User: How can a small helical binder fit a site where exposed nonpolar side chains lie among lysines and arginines, many of them on loops? The target is a glutathione S-transferase family protein from Hyphomicrobiales, and the binder has 76 residues.

Target sequence: MSITIYGIAKSRAIRNLWACEELGLAYTHVPVVYGPMGSRKPDFLAINPNGRVPAADVDGVILWESLAINLHLARKAGGPLAPESVDEEGLMTMWSMWAVTEVEAAALALLQHETVKPEAERDPAVVAKSTETLKAPLAVLEGHLASHGGHLVGNRFTIADLNVACCVFYLRFSGLLADKPAIRGWYEAAMARPAAKKAFALRGD

Starting binder: GLSAAELIDLYLSQIVAIMLRPGLTAEDREEMAALFRKVEAAIDRYIRENPEISPEEAERMRARAREDYDSHVGGI

Computed backbone of the complex, before any changes:
Amino acid sequence: MSITIYGIAKSRAIRNLWACEELGLAYTHVPVVYGPMGSRKPDFLAINPNGRVPAADVDGVILWESLAINLHLARKAGGPLAPESVDEEGLMTMWSMWAVTEVEAAALALLQHETVKPEAERDPAVVAKSTETLKAPLAVLEGHLASHGGHLVGNRFTIADLNVACCVFYLRFSGLLADKPAIRGWYEAAMARPAAKKAFALRGD
Amino acid sequence: GLSAAELIDLYLSQIVAIMLRPGLTAEDREEMAALFRKVEAAIDRYIRENPEISPEEAERMRARAREDYDSHVGGI
Repeated sequence: MSITIYGIAKSRAIRNLWACEELGLAYTHVPVVYGPMGSRKPDFLAINPNGRVPAADVDGVILWESLAINLHLARKAGGPLAPESVDEEGLMTMWSMWAVTEVEAAALALLQHETVKPEAERDPAVVAKSTETLKAPLAVLEGHLASHGGHLVGNRFTIADLNVACCVFYLRFSGLLADKPAIRGWYEAAMARPAAKKAFALRGD
Repeated sequence: GLSAAELIDLYLSQIVAIMLRPGLTAEDREEMAALFRKVEAAIDRYIRENPEISPEEAERMRARAREDYDSHVGGI
């Protein structure tokens, strides 16, 4: 398998770097930055017309959408992270799409307005709205993990856990997980994996 | 002096350089934010100097720059 991952480690590309490490896949990392200094340059727009990172070249097939790249990598590589059936594949796709539609944007907004933006640029209304948005999906995730042995699919760590944990990553400084012990335990176990430690070290945090 | 377009490129390259530093500090984040305000001011100057830009196009330019900056911040 020939793999190139486009995007700096301080971006959603970290999700694809982590997946490659979990799957034992060799890859070339091209650390493209966001915007006109990287992802919107003409040479990169020829790869990803959306002008965003990550993108991947996997055996000559160009993909974008970080979680879709990961589903593709796991399916091609096989092994315990991969779906063992059509039903597992459906569930892994379901959780990945759910994380993007229900969690990611609100979690990122919360990180920005509680922690990363300068205090003068923080908006309490965004914090309140993001907190309200996250109540239901965090309850769904907590309940599922608590009733399924701390895993999303197949009673084992899979690409679904990796994908969803990458969206929960934005909540790592948030108080919203304080009363969510199943999420906390699951997230901590995911991030403690040797492949996660190796990949996340590339961020230079 | 530098054109509005040249200032945009300059400030964006400085933001990228800070973002790539290992172990970003709160001071680094403040520096990125200050540079982004300069990007916004340079975009506003560019829009003023190019009156053929529709209000919808102007808003798309500002929104795109904000999205890029927020993506860098979210990478932290």

Expert: It has to cover nonpolar surface while leaving charged groups access to water or a polar partner. All the structures and binding effects discussed here are computed, and none is measured. Each variant is compared with the parent sequence, meaning the best design up to that point.

User: What does E30R do in the binder's second helix?

Expert: It is predicted to be neutral. Glu30 rests against the target's Pro118, whereas arginine only grazes it. Neither that contact nor the charge seems decisive, and the parent sequence stays.

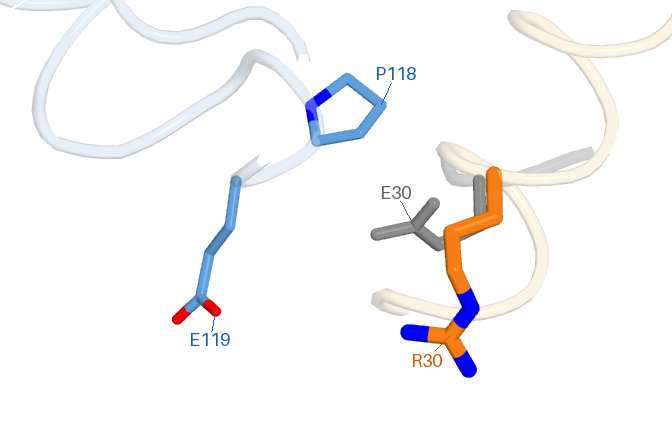
E30R beside target Pro118 and Glu119, with the old side chain gray, the new one orange and target residues blue. Each close-up shows one of several predicted models, with close polar atoms joined by dashes; the text goes by what most predictions agree on, which may be fewer bonds.

User: And E67S, in the third helix?

Expert: This replacement is predicted to be tolerated, without a gain, and is not kept. Serine gives up the salt bridge from Glu67 to target Arg52, suggesting that this pair contributes little overall.

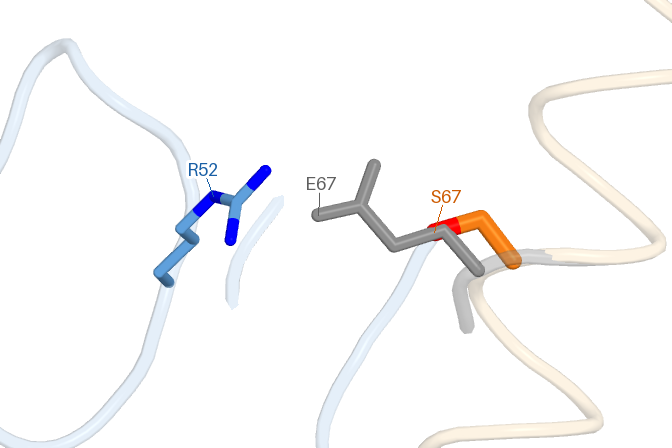
E67S with target Arg52.

User: What about G74F in the same helix?

Expert: It comes out ahead in the prediction. Gly74 hardly reaches the target, while phenylalanine lies against target Gln112, Val116, Lys117 and Pro118. The ring probably covers surface that glycine leaves open. Elsewhere, binder Leu12 gains contact with target Met37, and binder Val73 leaves target Val116. G74F joins the parent sequence.

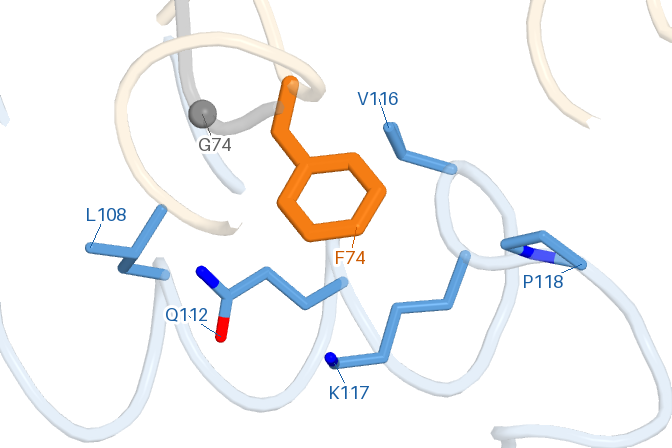
G74F among target Leu108, Gln112, Val116, Lys117 and Pro118.

User: How does R29L fare in the second helix?

Expert: It is predicted to be deleterious and is dropped. Arg29 touches target Val116, which the shorter leucine apparently cannot reach. The binder also loses contacts with target Ile8 and Arg52, while gaining a hydrogen bond to Arg172, so the cause need not be local.

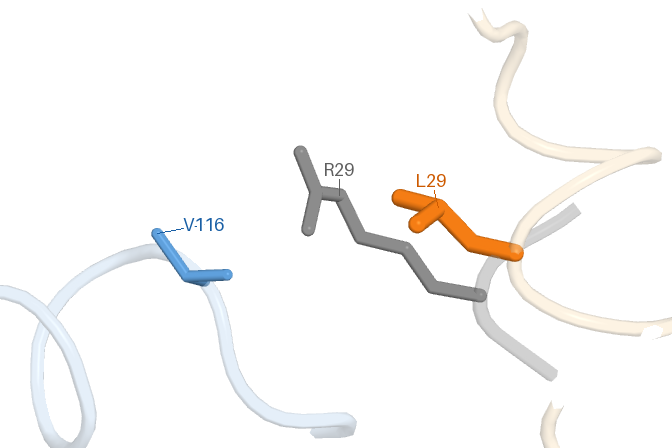
R29L with target Val116.

User: What happens with S71I in the third helix?

Expert: This variant is predicted to be beneficial and becomes the parent sequence. Both side chains sit against target Tyr34. Isoleucine plausibly suits that aromatic ring better because it offers more nonpolar surface and has no hydroxyl to pull away from water.

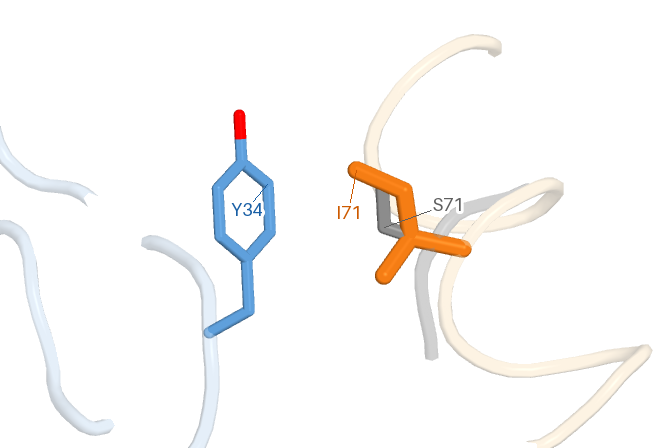
S71I with target Tyr34.

User: And its neighbor, D70E?

Expert: It comes out behind in the prediction, so aspartate stays. Glutamate preserves the salt bridge to target Lys117 and adds packing against it, with further contacts appearing elsewhere. The contacts do not explain the setback.

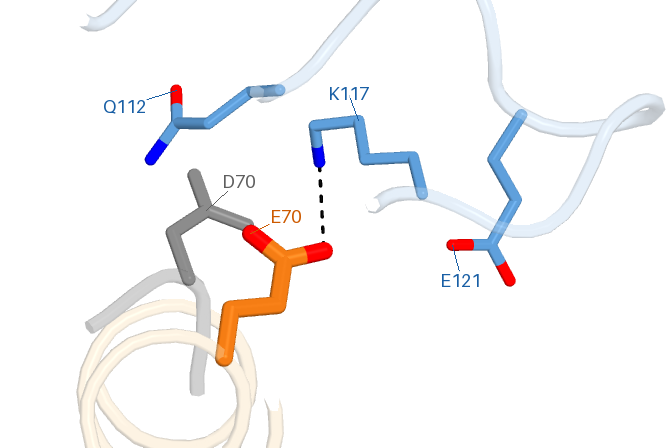
D70E near target Gln112, Lys117 and Glu121.

User: What does D70H do there?

Expert: It is predicted to be strongly damaging and is discarded. Histidine exchanges the salt bridge to target Lys117 for a hydrogen bond. Packing also disappears between binder Arg29 and target Val116, and between binder Phe74 and target Gln112. The lost charge and disturbed surroundings may both contribute.

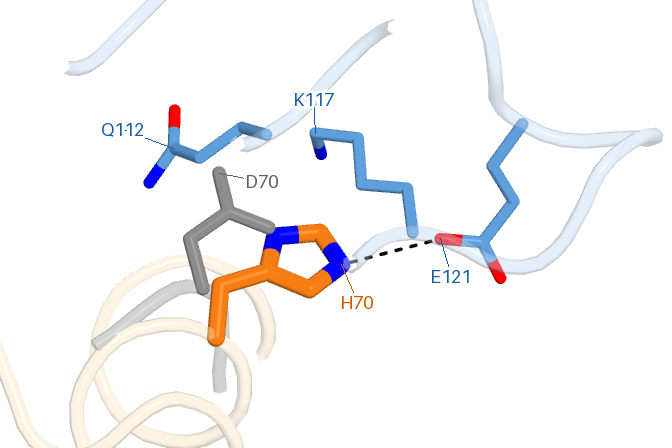
D70H near target Gln112, Lys117 and Glu121.

User: How about L12W+H72L+I76F, in the first helix, third helix and tail?

Expert: The combination is predicted to be advantageous. Trp12 covers target Pro36 as well as the Met37 that leucine touches. Leu72 meets target Val33, giving up histidine's packing and hydrogen bond with target Tyr34. Phe76 settles against target Leu111, Val116 and Tyr170, whereas isoleucine contacts Ser11 and Arg203. Binder Val16 and Leu24 gain contacts too, though Gly23 and Arg29 lose theirs. Broader nonpolar coverage is a likely explanation, but no single replacement can take the credit. All three carry forward.

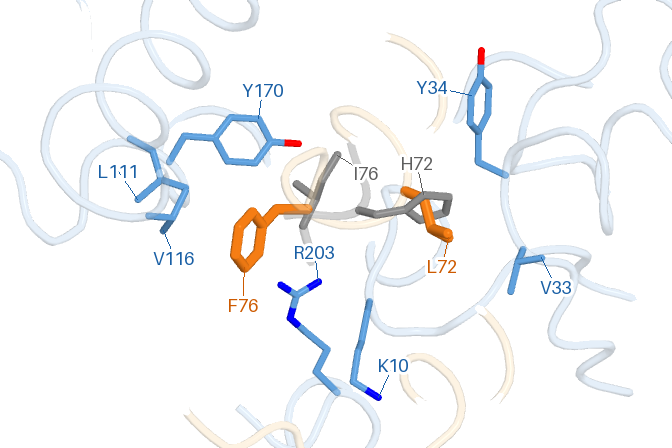
I76F and H72L with target Lys10, Val33, Tyr34, Leu111, Val116, Tyr170 and Arg203.

User: What of P22Y+R64Y+F74L, which alters the loop after the first helix along with the third helix?

Expert: That variant comes out behind in the prediction and is set aside. Tyr22 reaches target Gly204 and Asp205, where proline makes little contact, and Tyr64 stays against target Arg40 without arginine's like charge. Leu74 turns toward target Leu108 and Leu111, leaving Lys117 and Pro118. The whole binder also shifts, so the loss cannot be assigned to one position.

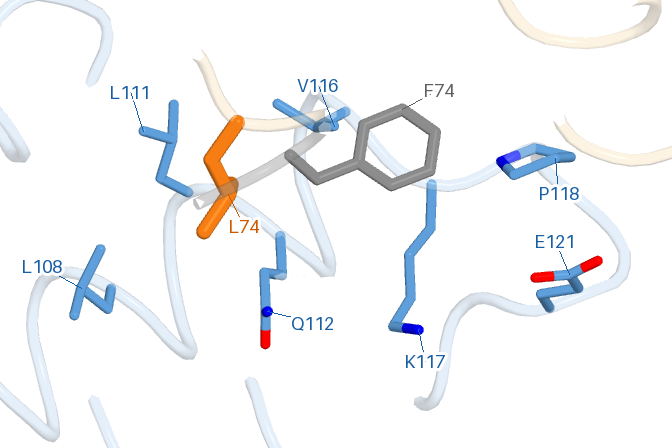
F74L among target Leu108, Leu111, Gln112, Val116, Lys117, Pro118 and Glu121.

User: And R64Y+F74N+F76Y?

Expert: This set is predicted to be deleterious, leaving the parent sequence unchanged. Tyr64 again lies against target Arg40. Asn74 touches target Leu108 and Gln112 but abandons the stretch from Val116 to Pro118, while Tyr76 keeps only target Tyr170. The binder shifts here too. Both shifted variants replace Phe74, which hints that its ring helps seat the binder, but they also share R64Y.

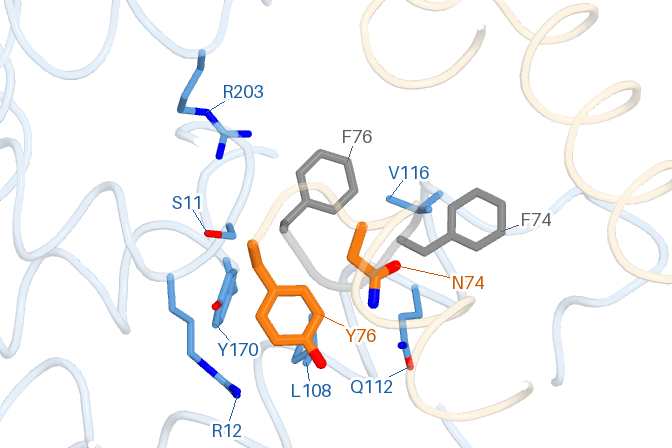
F76Y and F74N with target Ser11, Arg12, Leu108, Gln112, Val116, Tyr170 and Arg203.

User: What follows from R21Q+R64M+D70L, in that same loop and the third helix?

Expert: Together they are predicted to be damaging, and none is kept. Gln21 loses the backbone hydrogen bond that Arg21 makes to target Lys10. Met64 scarcely reaches target Arg40, and Leu70 cannot form aspartate's salt bridge to target Lys117. Other binder contacts with both lysines fade as well, so the cost may be spread across the interface.

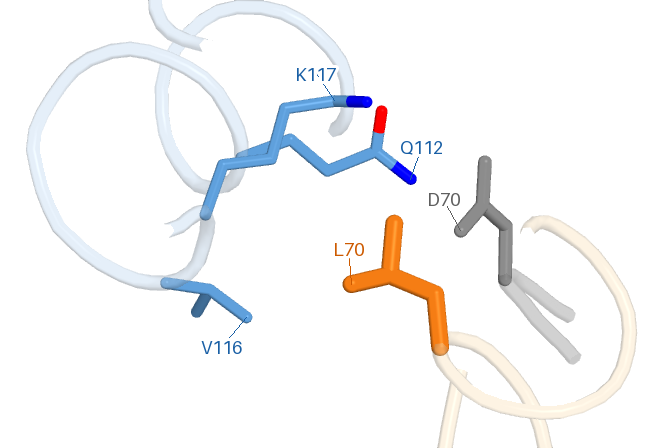
D70L near target Gln112, Val116 and Lys117.

User: Does L24Q, also in that loop, change anything?

Expert: It is predicted to be neutral, so leucine remains. Glutamine loses most of leucine's contact with target Lys10, but the backbone of binder Gly23 gains a hydrogen bond to that residue, perhaps compensating.

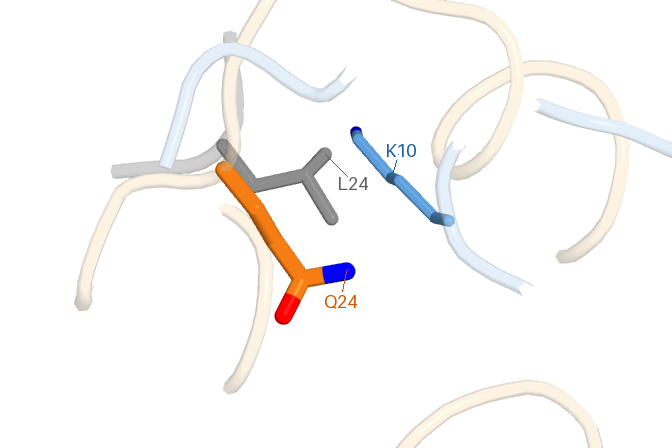
L24Q with target Lys10.

User: And R66V in the third helix?

Expert: The variant comes out level in the prediction and is not adopted. Valine loses the salt bridge from Arg66 to target Glu121, while binder Asp70 is no longer close to that same negative charge. A lost attraction and a relieved repulsion may cancel.

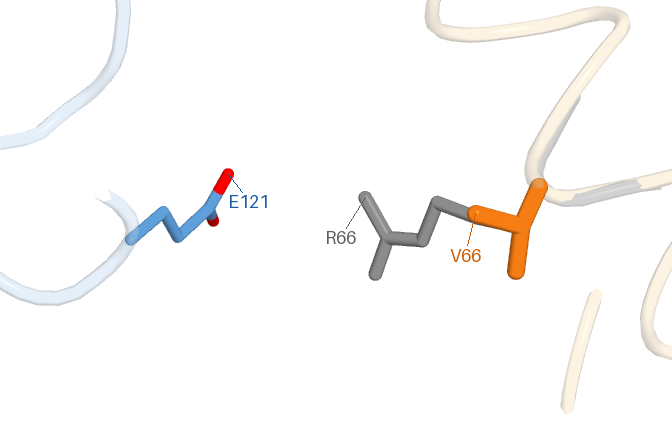
R66V with target Glu121.

User: How does M19Y+E30A+F76Q do, across the first two helices and the tail?

Expert: It is predicted to be beneficial, and all three enter the parent sequence. Tyr19 keeps methionine's contacts with target Lys10, adds a hydrogen bond to its backbone and leans on target Ile8. Position 30 has no lasting contact before or after. Gln76 trades phenylalanine's nonpolar contacts for packing against target Ser11 and a backbone hydrogen bond to target Tyr170.

Binder Leu20 now meets target Ile8, and binder Pro22 and Gly23 engage target Gly204, although binder Arg66 and Asp70 lose their salt bridges. A closer fit against the target's loops may outweigh those losses, but the replacements' separate effects are unresolved.

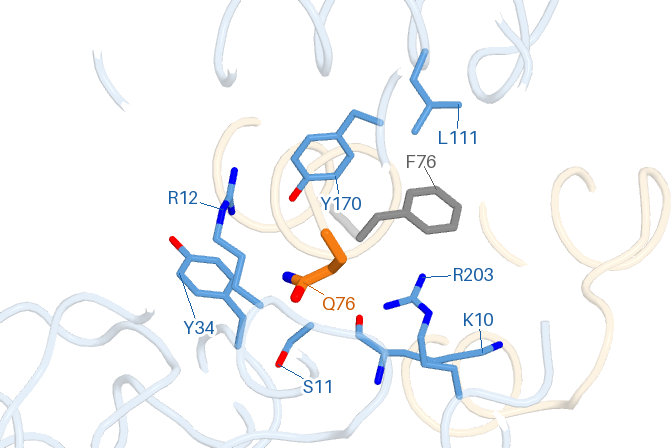
F76Q with target Lys10, Ser11, Arg12, Tyr34, Leu111, Tyr170 and Arg203.

User: What about L20M+I71L+F74K, in the first and third helices?

Expert: It comes out far behind in the prediction and is rejected. Met20 only brushes target Ile8, where leucine sits snugly. Leu71 retains target Tyr34 and adds Arg52. Lys74 leaves the ring's patch for target Leu108 and brings its positive charge near target Arg12, and the binder changes position. Lost packing plus repulsion is a plausible cause, though F74K is not isolated.

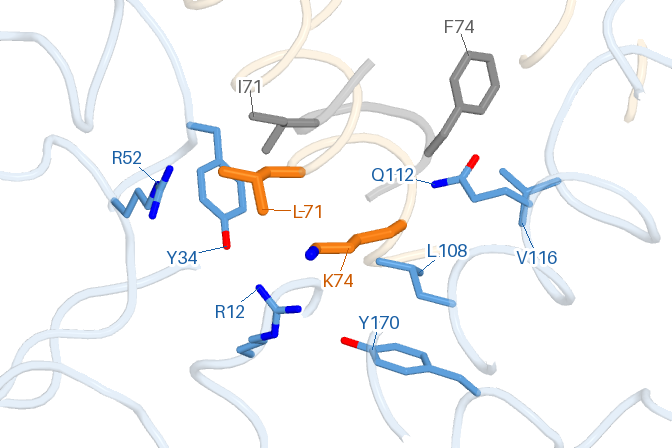
F74K and I71L with target Arg12, Tyr34, Arg52, Leu108, Gln112, Val116 and Tyr170.

User: What does S13L do in the first helix?

Expert: It is predicted to be tolerated but no better, so serine stays. Leucine covers target Met37, which serine barely reaches, and binder Asp9 joins in. Binder Val16 loses its own contact with that methionine, so the packing may simply be redistributed.

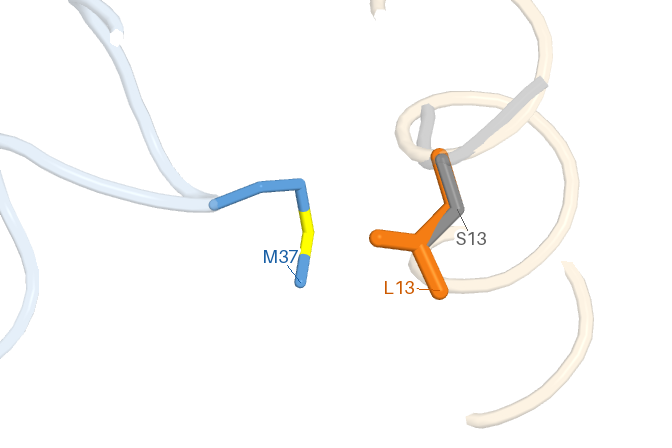
S13L with target Met37.

User: And R64E in the third helix?

Expert: It is predicted to be deleterious, and arginine is retained. Arg64 lies against target Arg40 despite their like charges, whereas glutamate forms a salt bridge with it. Charge alone would suggest the opposite outcome. Arginines can stack their flat guanidinium groups, so the original packing may be worth more than the new pair, although the contacts do not establish this.

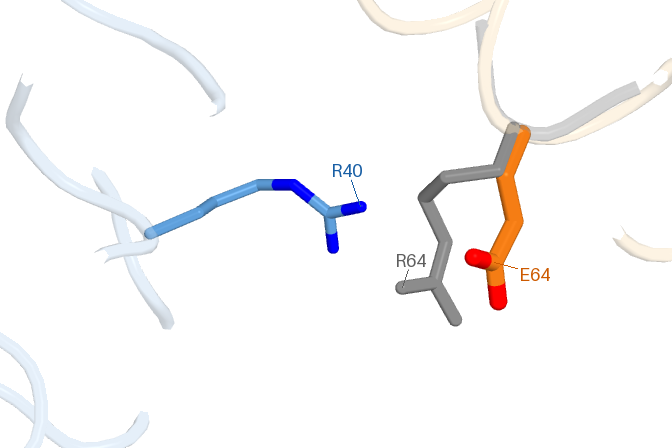
R64E with target Arg40.

User: Which design is best overall?

Expert: It carries L12W+M19Y+E30A+S71I+H72L+G74F+I76Q. It comes out far ahead of the starting binder in the prediction, with a confidently modelled interface.

Final binder: GLSAAELIDLYWSQIVAIYLRPGLTAEDRAEMAALFRKVEAAIDRYIRENPEISPEEAERMRARAREDYDILVFGQ

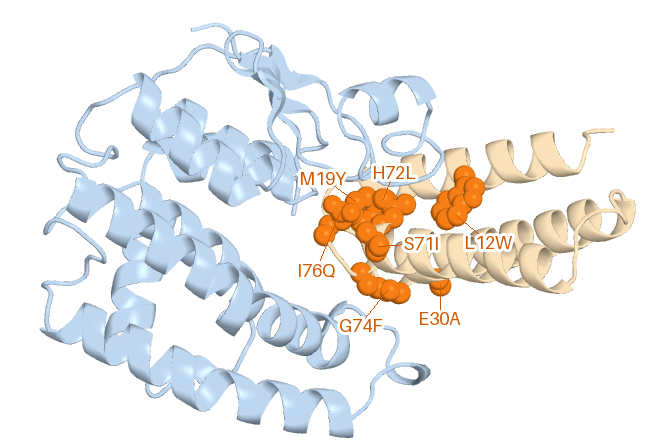
The final complex, with the target pale blue, the binder pale orange and side chains that differ from the start as orange spheres.

User: What does this target want from a binder?

Expert: The predictions most clearly favor an aromatic ring at binder position 74, against target Gln112 and Val116 through Pro118, and a nonpolar isoleucine at 71, against target Tyr34. Each is supported by a single replacement.

On the binder's first helix, the favored design covers target Val33, Pro36 and Met37 with hydrophobic Trp12 and Val16, and target Ile8 with Tyr19 and Leu20. Binder Tyr19, Arg21 and Gly23 supply hydrogen bonds to target Lys10 or Gly204, while the tail's backbone bonds to target Arg12 and Tyr170. Support for binder Trp12, Tyr19, Leu72 and Gln76 comes only from combinations.

The predictions also favor keeping binder Arg29, Arg64 and Asp70, even though only Arg64 retains a steady contact, meeting target Arg40 alongside binder Asp68. They disfavor the combinations that remove Phe74, especially the one placing lysine near target Arg12. Avoid judging a replacement by salt bridges alone: those to target Arg52 and Glu121 can go at little predicted cost, and creating one from position 64 comes out behind.